Client: The target is a DUF302 domain-containing protein from Alphaproteobacteria: MKSGGMVIIKSDATYNDTVFRLNEALEMHEIVPMAWIDHAELARAAGLSLRPLLLVVFGNPSVGTPLMRTRPALGIDLPLKLLVWEAEDSVWIGYNEMAWLAARHRLPNDRPELAAMRNAIQSVASQTAGERVRQ

The starting nanobody, numbered sequentially along its chain, is: QVQLVESGGGLVQPGGSLRLSCAASGSVPSIYMAGWYRQAPGEQRESVASMFGSTIIYYADSVKGRFTISRDNAKNTVALQMNSLKPEDTAVYYCHAMAKEGGRRRHYWGQGTQVTVSS

Modelled complex:
Amino acid sequence: MKSGGMVIIKSDATYNDTVFRLNEALEMHEIVPMAWIDHAELARAAGLSLRPLLLVVFGNPSVGTPLMRTRPALGIDLPLKLLVWEAEDSVWIGYNEMAWLAARHRLPNDRPELAAMRNAIQSVASQTAGERVRQ
Amino acid sequence: QVQLVESGGGLVQPGGSLRLSCAASGSVPSIYMAGWYRQAPGEQRESVASMFGSTIIYYADSVKGRFTISRDNAKNTVALQMNSLKPEDTAVYYCHAMAKEGGRRRHYWGQGTQVTVSS
């Protein structure tokens, strides 16, 4: 499912189990999370409530740096990010479409770095949602 | 470098309780996940309970409702309260942590503590 330049996938597991699948998926792809932002925990610390909402930031400088060298403003959208949230009785996973990012920053569509990023985040998101990982 | 030391294992009767504790020493500010694994003889090591950050908790289906993971950040410890123990919970239990070090994922394991549930 796509919404405003994002891919949105329904998870077949609870929020907590989905987050642990994300960790497994990143480990399988040898991707180290660079940062994570637990928006619900931040809200609670500020005296507010928010349903579970976690942003995980990850990337590979070898892939992103060549693109940012020619388009520094792309740095506002890299490293890649994956969002996990609970809404109503469902758990969702979202990430930015690479085609949307490329168009936003006027990147040539044939950059191998774009294909690498698309393949990585698509695989991570699919595994996190509960889809079988293709070998 | 993080060093993990477990304690609290032992022999207990079915239905009993044990509390495992794991103390982390060293300075690795990027520990983002900590938890417990177990391994019975002839079996693969399996995740029992894990904590991502401070509030996101996973339990294996076989232990849900019986085991509780908790963390004391002031003492840099993680604990596993194990209630209603069954013979199938018999295993060596390992403390585990994941940390980010210099852009690399690092796994840290304790040496393990034996839990035996037997009449």
């Amino acid at each position: 499912m796509k919404s405003g330049g994002m891919v949105i996938i329904k998870s077949d597991a609870t929020y907590n189990d989905t987050v642990f699948r994300l960790n497994e998926a990143l480990e399988m792809h040898e991707i180290v999370p660079m940062a994570w932002i637990d928006h619900a925990e931040l809200a609670r610390a500020a005296g507010l409530s928010l349903r579970p909402l976690l942003l995980v930031v990850f990337g590979n400088p070898s892939v992103g740096t060549p693109l940012m060298r020619t388009r520094p403003a792309l740095g506002i959208d890299l490293p890649l990010k994956l969002l996990v949230w609970e809404a109503e009785d469902s758990v969702w996973i979202g990430y930015n479409e690479m085609a949307w990012l490329a168009a936003r920053h006027r990147l040539p569509n044939d950059r191998p770095e774009l294909a690498a990023m698309r393949n990585a985040i698509q695989s991570v998101a699919s595994q996190t949602a509960g889809e079988r990982v293709r070998q | 470098q993080v060093q993990l030391v477990e304690s609290g294992g032992g022999l207990v009767q079915p239905g009993g309780s044990l509390r495992l504790s794991c103390a982390a020493s060293g300075s690795v500010p990027s520990i983002y996940m900590a938890g417990w694994y177990r391994q019975a003889p002839g079996e693969q090591r399996e995740s029992v309970a894990s904590m991502f950050g401070s509030t996101i908790i996973y339990y294996a289906d076989s232990v849900k409702g019986r085991f509780t993971i908790s963390r004391d950040n002031a003492k840099n410890t993680v604990a596993l309260q194990m209630n209603s123990l069954k013979p199938e919970d018999t295993a060596v239990y390992y403390c585990h942590a994941m940390a980010k070090e210099g852009g690399r994922r690092r796994h840290y394991w304790g040496q393990g503590t034996q839990v035996t549930v037997s009449s």

Consultant: All structures and binding effects here are computed estimates that only experiments could confirm.

Client: What does F52V do in the binder's CDR2?

Consultant: It is expected to reduce affinity. Valine replaces an aromatic ring with a small branched group, but neither version has a reliable pose, so I cannot name a lost contact. The starting design remains the current lead.

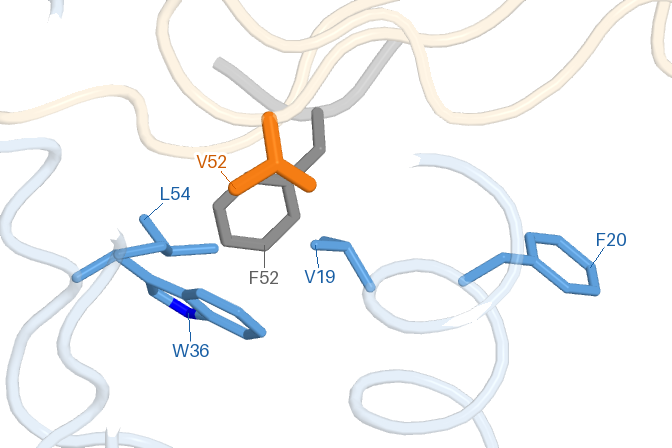
F52V near target Val19, Phe20, Trp36 and Leu54, with the old side chain gray, the new one orange and target residues blue. Here and below, any dashes link polar atoms that lie close in one sampled model; the discussion ignores those that don't recur across predictions.

Client: What about M33V/S54E/I56L/R105K, spanning all three CDRs?

Consultant: This mutant is also expected to reduce affinity. The most obvious chemical difference is an added acid at binder position 54, but with the placement unresolved, no single substitution can be blamed.

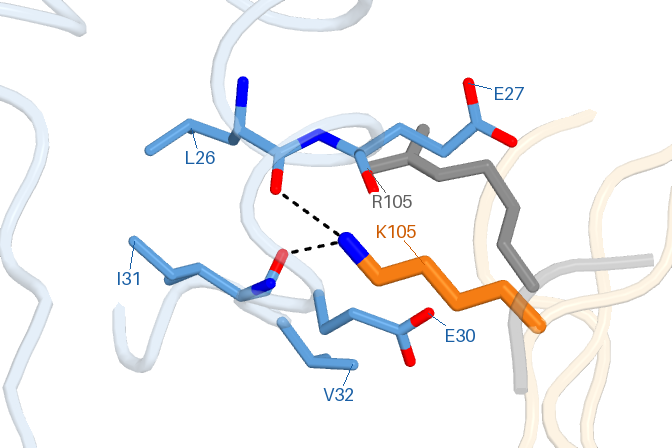
R105K near target Leu26, Glu27, Glu30, Ile31 and Val32, with the old binder superimposed on the new pose.

Client: And S54D/I56Y in CDR2?

Consultant: A reduction in affinity is predicted. The pair introduces a negative charge and a bulky ring close together. Either might be unwelcome, though the docking is too uncertain to tell.

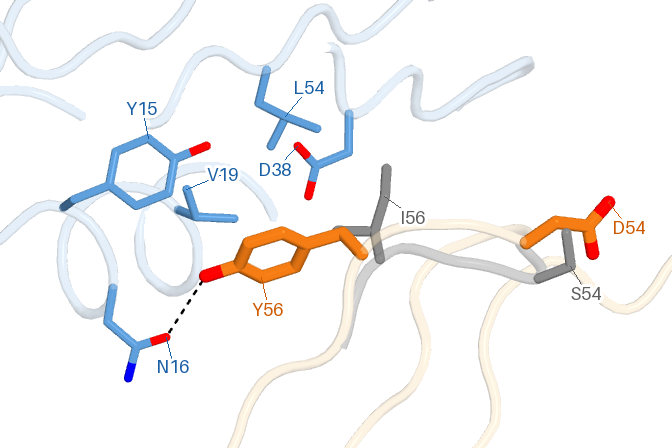
S54D/I56Y near target Tyr15, Asn16, Val19, Asp38 and Leu54, with the old binder overlaid on the new pose.

Client: How does F52E fare?

Consultant: It is expected to reduce affinity. There is still no trustworthy pose, but since both valine and glutamate do worse than the binder's Phe52, I infer that a large hydrophobic side chain is useful there.

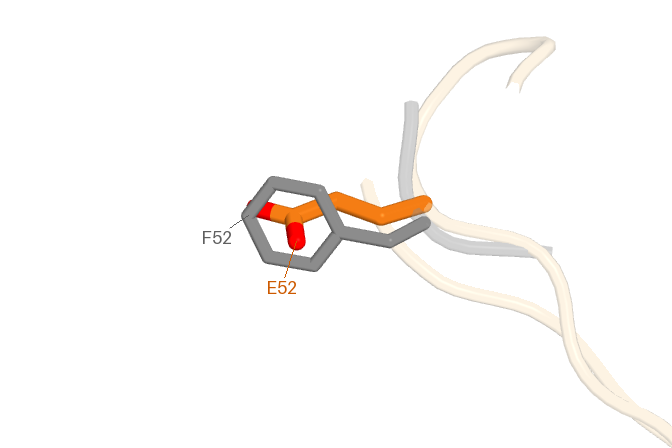
F52E, with no target residue close enough to be drawn.

Client: What happens with S50A?

Consultant: Affinity is expected to stay about the same. Removing this CDR2 hydroxyl leaves the binding arrangement unsettled, and the current lead keeps Ser50.

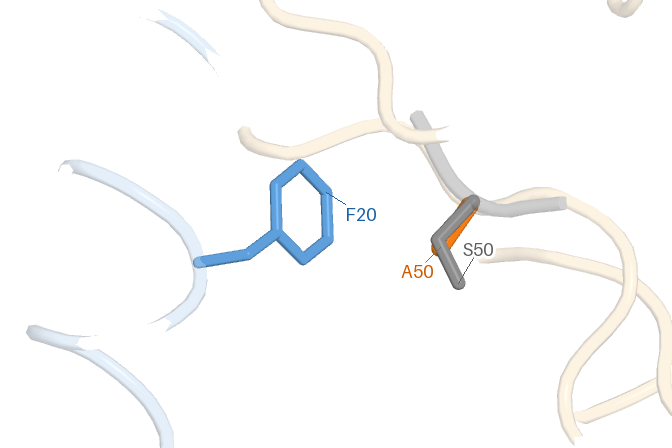
S50A beside target Phe20.

Client: In CDR3, what does R104Q do?

Consultant: No appreciable change in affinity is expected. The binder's neutral Gln104 grazes target Val32, while the arginine version has no dependable pose for comparison. The charge seems dispensable, but the substitution is not kept.

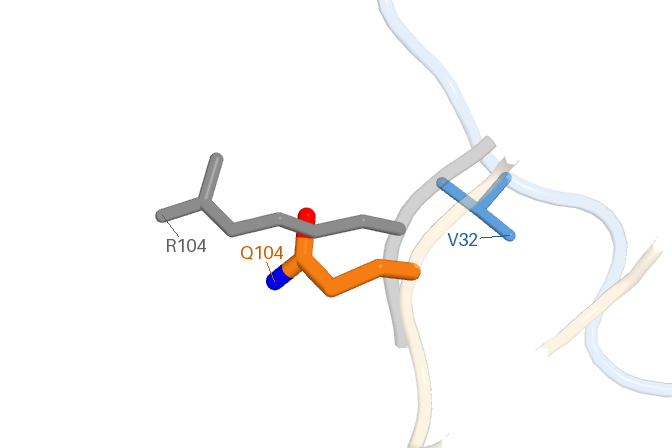
R104Q beside target Val32.

Client: How about S50R/I56N/M98T/R105T?

Consultant: Together they are expected to reduce affinity. Two hydrophobic binder residues turn polar, and an arginine is removed from CDR3 while another appears in CDR2. With neither design convincingly placed, contacts offer no explanation.

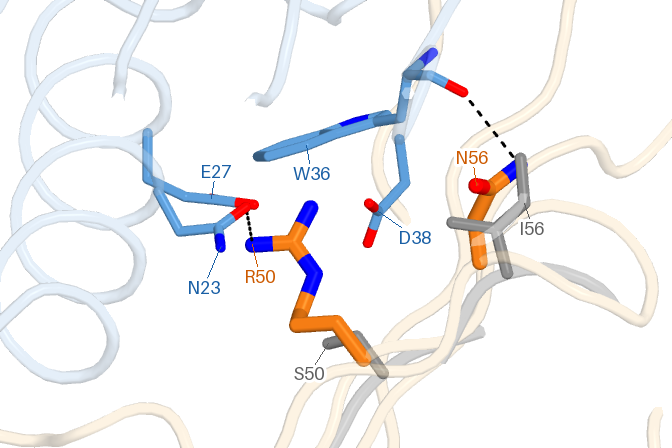
S50R/I56N near target Asn23, Glu27, Trp36 and Asp38, with the old binder superimposed on the new pose.

Client: What does H107K do?

Consultant: It is expected to enhance affinity, and this mutant becomes the current lead. The model now settles into a credible pose, with Lys107 in CDR3 lying against target Glu27 and forming a salt bridge. Lysine is longer than histidine and more reliably charged, which plausibly helps it anchor the loop to this helix.

In this pose, the binder's Phe52 nestles among target Val19, Phe20, Asn23 and Trp36. That largely hydrophobic patch could explain why valine and glutamate do poorly at position 52.

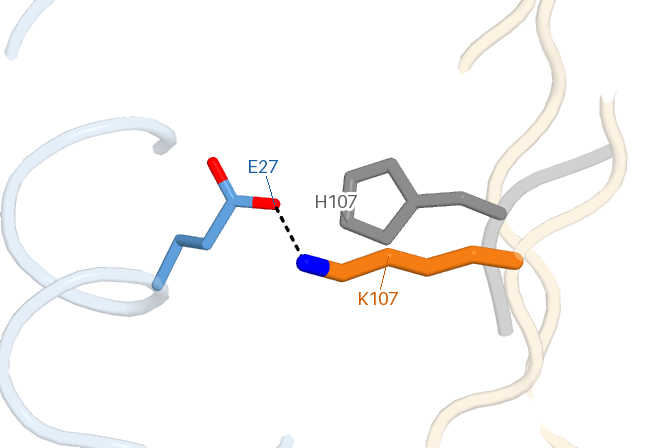
H107K beside target Glu27.

Client: With Lys107 in place, what about F52Y/T55W/R104Q/R105Q?

Consultant: That combination is expected to reduce affinity, and the pose becomes uncertain again. In the current lead, Phe52 occupies its patch, Arg105 rests against target Glu27 and Val32, and Thr55 and Arg104 make only glancing contacts. Extra bulk in CDR2 or lost charge in CDR3 might disturb this arrangement. R104Q alone is neutral in the starting design, so I suspect the others more.

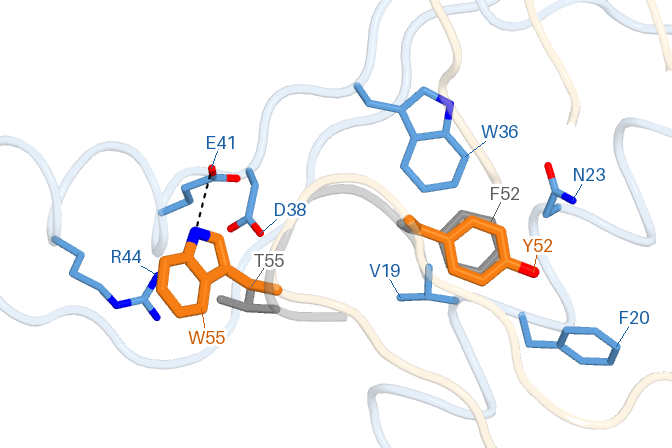
F52Y/T55W near target Val19, Phe20, Asn23, Trp36, Asp38, Glu41 and Arg44.

Client: And the neighboring pair I56F/I57K?

Consultant: Lower affinity is expected. The binder's Ile56 fits against target Tyr15, Asn16, Val19 and Leu54, whereas phenylalanine retains only Tyr15 and Val19. Binder position 57 loses its backbone hydrogen bond to Asn16, and Lys57 just brushes that residue. Because lysine has the same backbone groups as isoleucine, the loss suggests that CDR2 sits differently. The binder's Tyr32 also leaves target Trp36 for Val32. I would keep both isoleucines.

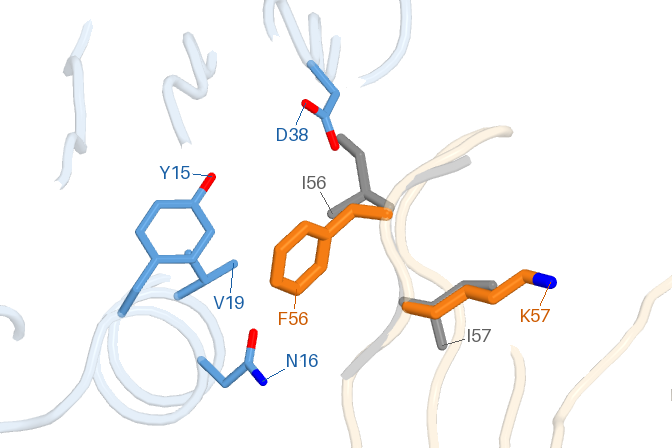
I56F/I57K near target Tyr15, Asn16, Val19 and Asp38, with the old binder overlaid on the new pose.

Client: What comes of A34M/M98Q/K100T/R105L?

Consultant: These are expected to enhance affinity, and all four enter the current lead. In CDR3, Met98 only skims target Asn23 and Glu27, but Gln98 hydrogen bonds to both, as suits an amide facing polar side chains. Lys100 contacts target Met34 and bonds to its backbone, while Thr100 bonds to the backbone of Pro33 instead.

Leu105 gives up the arginine's contact with Glu27 and only grazes Val32. The binder's position 34, in CDR1, has no lasting target contact either way. The glutamine's bonds are an attractive explanation, but its share is not isolated.

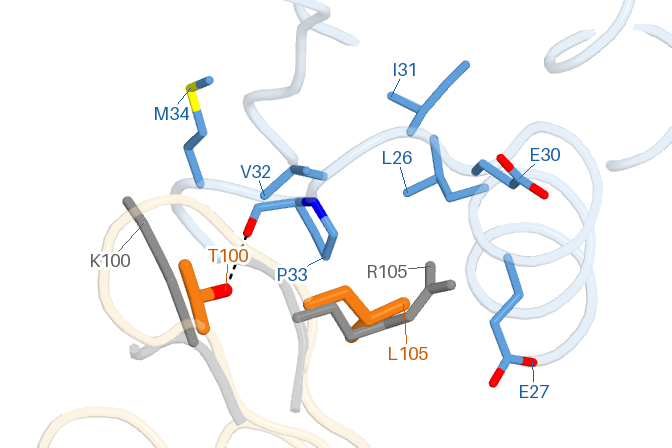
K100T/R105L near target Leu26, Glu27, Glu30, Ile31, Val32, Pro33 and Met34.

Client: Does R104K make a difference?

Consultant: It is expected to leave affinity essentially unchanged. Both side chains merely brush target Val32. Taken with the glutamine result, this suggests a tolerant position at the rim of the interface. Arg104 stays.

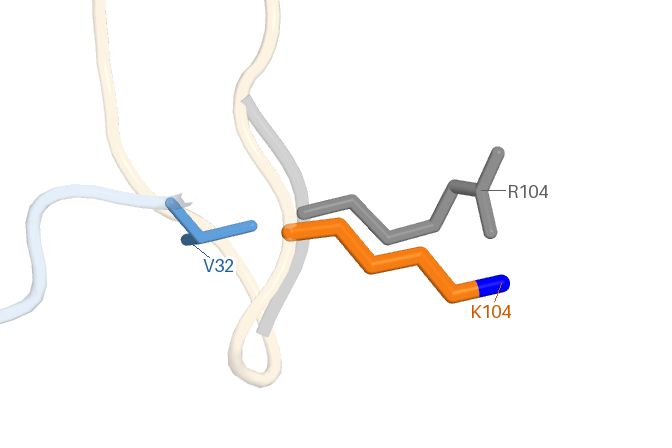
R104K beside target Val32.

Client: What about Y32P/Y58N?

Consultant: This mutant is expected to reduce affinity sharply, and it has no reliable pose. In the current lead, Tyr32 of CDR1 lies against target Pro33 and Trp36, while Tyr58 of CDR2 covers Asp17 and Phe20. Both replacements remove broad rings from beside exposed target aromatics, and proline may also distort CDR1. Either loss could matter, so both tyrosines stay.

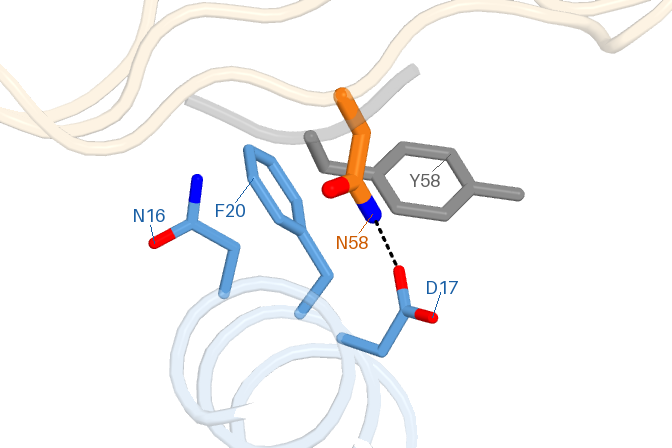
Y58N near target Asn16, Asp17 and Phe20.

Client: How does M33I/R106F compare?

Consultant: Enhanced affinity is expected, making this the current lead. In CDR1, Met33 has only a faint contact with target Asn23, whereas Ile33 sits against Trp36, a good partner for a branched hydrocarbon. Neither arginine nor phenylalanine at binder position 106 steadily touches the target, so any contribution there is probably indirect.

Nearby, the binder's Thr100 gains contact with target Met34, and Leu105 settles onto Val32 and Pro33. Some contacts go, including Tyr32 with Pro33 and the hydrogen bond from Gln98 to Glu27. Better hydrophobic packing may outweigh those losses, though the credit belongs to the pair.

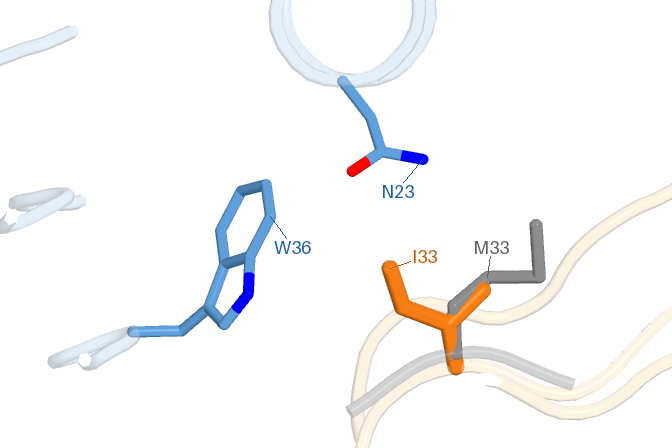
M33I near target Asn23 and Trp36.

Client: What does Q98K do?

Consultant: It is expected to reduce affinity greatly. The binder's Lys98 forms a salt bridge with target Glu27 but gives up the glutamine's hydrogen bond to Asn23. Ile33 also leaves target Trp36, and framework Ser47 loses Phe20, although other contacts form. Since Lys107 already pairs with Glu27 in the current lead, another positive charge may add little while unsettling the fit. A new salt bridge need not pay for what it displaces, and Gln98 stays.

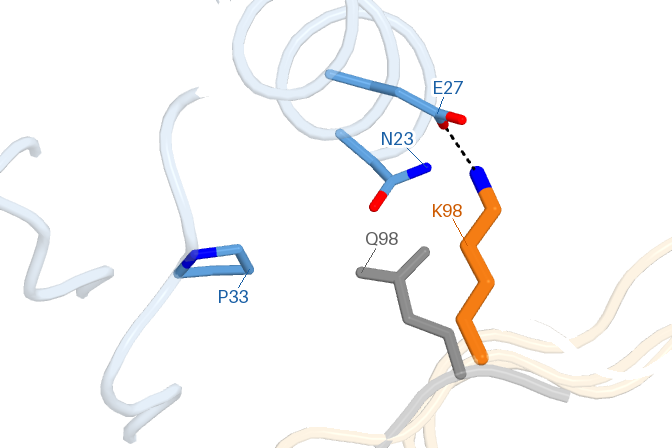
Q98K near target Asn23, Glu27 and Pro33.

Client: And Y32R/F52L/I56D/L105R?

Consultant: A large reduction in affinity is expected. The binder's Leu52 keeps only target Asn23, losing Val19, Phe20 and Trp36. Asp56 abandons the isoleucine's contacts and brings a negative charge close to target Asp38. Arg32 still lies against Trp36, and Arg105 trades Pro33 for Glu27 and a hydrogen bond to the backbone of Ile31. I suspect lost hydrophobic contact and charge repulsion in CDR2, but the substitutions cannot be separated.

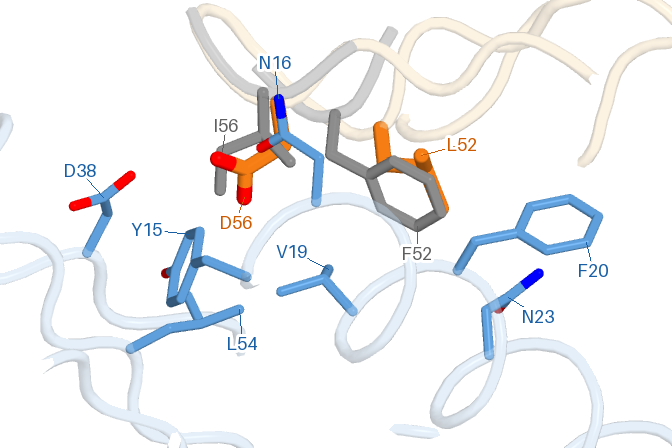
F52L/I56D near target Tyr15, Asn16, Val19, Phe20, Asn23, Asp38 and Leu54.

Client: What about S50I/F52Y/I56Y/L105I?

Consultant: These are expected to reduce affinity substantially, and the pose shifts. Some local contacts look appealing: the binder's Ile50 presses against target Phe20, Tyr56 hydrogen bonds to Asn16, and Ile105 reaches Glu27 and Glu30. But Tyr52 lacks the phenylalanine's contacts with Val19 and Phe20, Ile105 lacks Pro33, and both Tyr32 and Ile33 come off target Trp36. Added bulk in CDR2 may push the binder out of its preferred position.

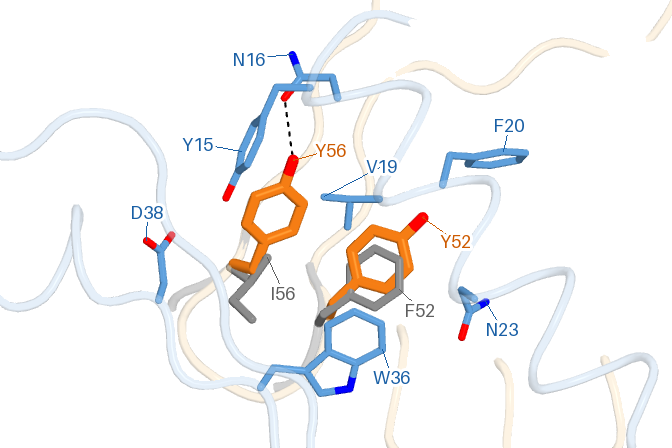
F52Y/I56Y near target Tyr15, Asn16, Val19, Phe20, Asn23, Trp36 and Asp38, with the old binder superimposed on the new pose.

Client: Which design comes out best overall?

Consultant: The one carrying M33I/A34M/M98Q/K100T/R105L/R106F/H107K. Its predicted affinity is far better than the starting design's, though confidence in the modelled interface is only moderate.

Its sequence is: QVQLVESGGGLVQPGGSLRLSCAASGSVPSIYIMGWYRQAPGEQRESVASMFGSTIIYYADSVKGRFTISRDNAKNTVALQMNSLKPEDTAVYYCHAQATEGGRLFKYWGQGTQVTVSS

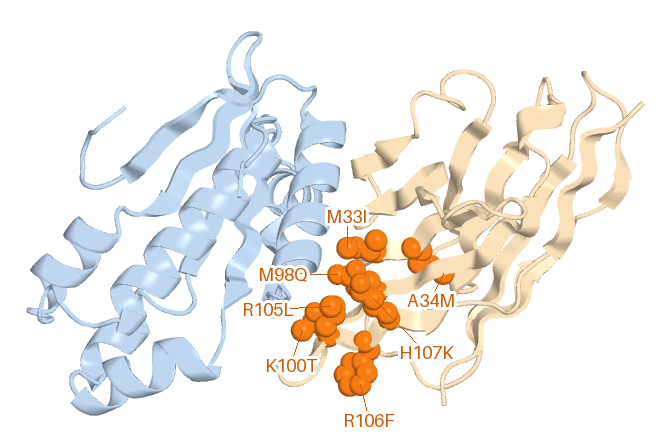
The final complex, with the target pale blue, the binder pale orange and side chains that differ from the start as orange spheres.

Client: So what does this target want from a binder?

Consultant: The predictions favor hydrophobic coverage of target Val19, Phe20 and Trp36. On the binder, that means phenylalanine at 52, tyrosine and isoleucine at 32 and 33 against Trp36, and tyrosine at 58 against Phe20. Isoleucine at 56 covers Tyr15, Asn16 and Val19, while Leu105 meets the loop at Val32 and Pro33.

Around this core they favor well-matched polar partners: lysine at 107 for target Glu27, a neutral amide at 98 for Asn23, and Thr100 for the Pro33 backbone. The model also pairs binder Ser54 with Glu41, the Ile57 backbone with Asn16, and framework Lys64 with Asp17. Binder position 104 appears tolerant.

The clearest things to avoid are valine or glutamate at 52 and lysine at 98. On evidence from combined substitutions only, the predictions also disfavor acids at 54 or 56, extra bulk in CDR2, and removing the tyrosines at 32 and 58 together.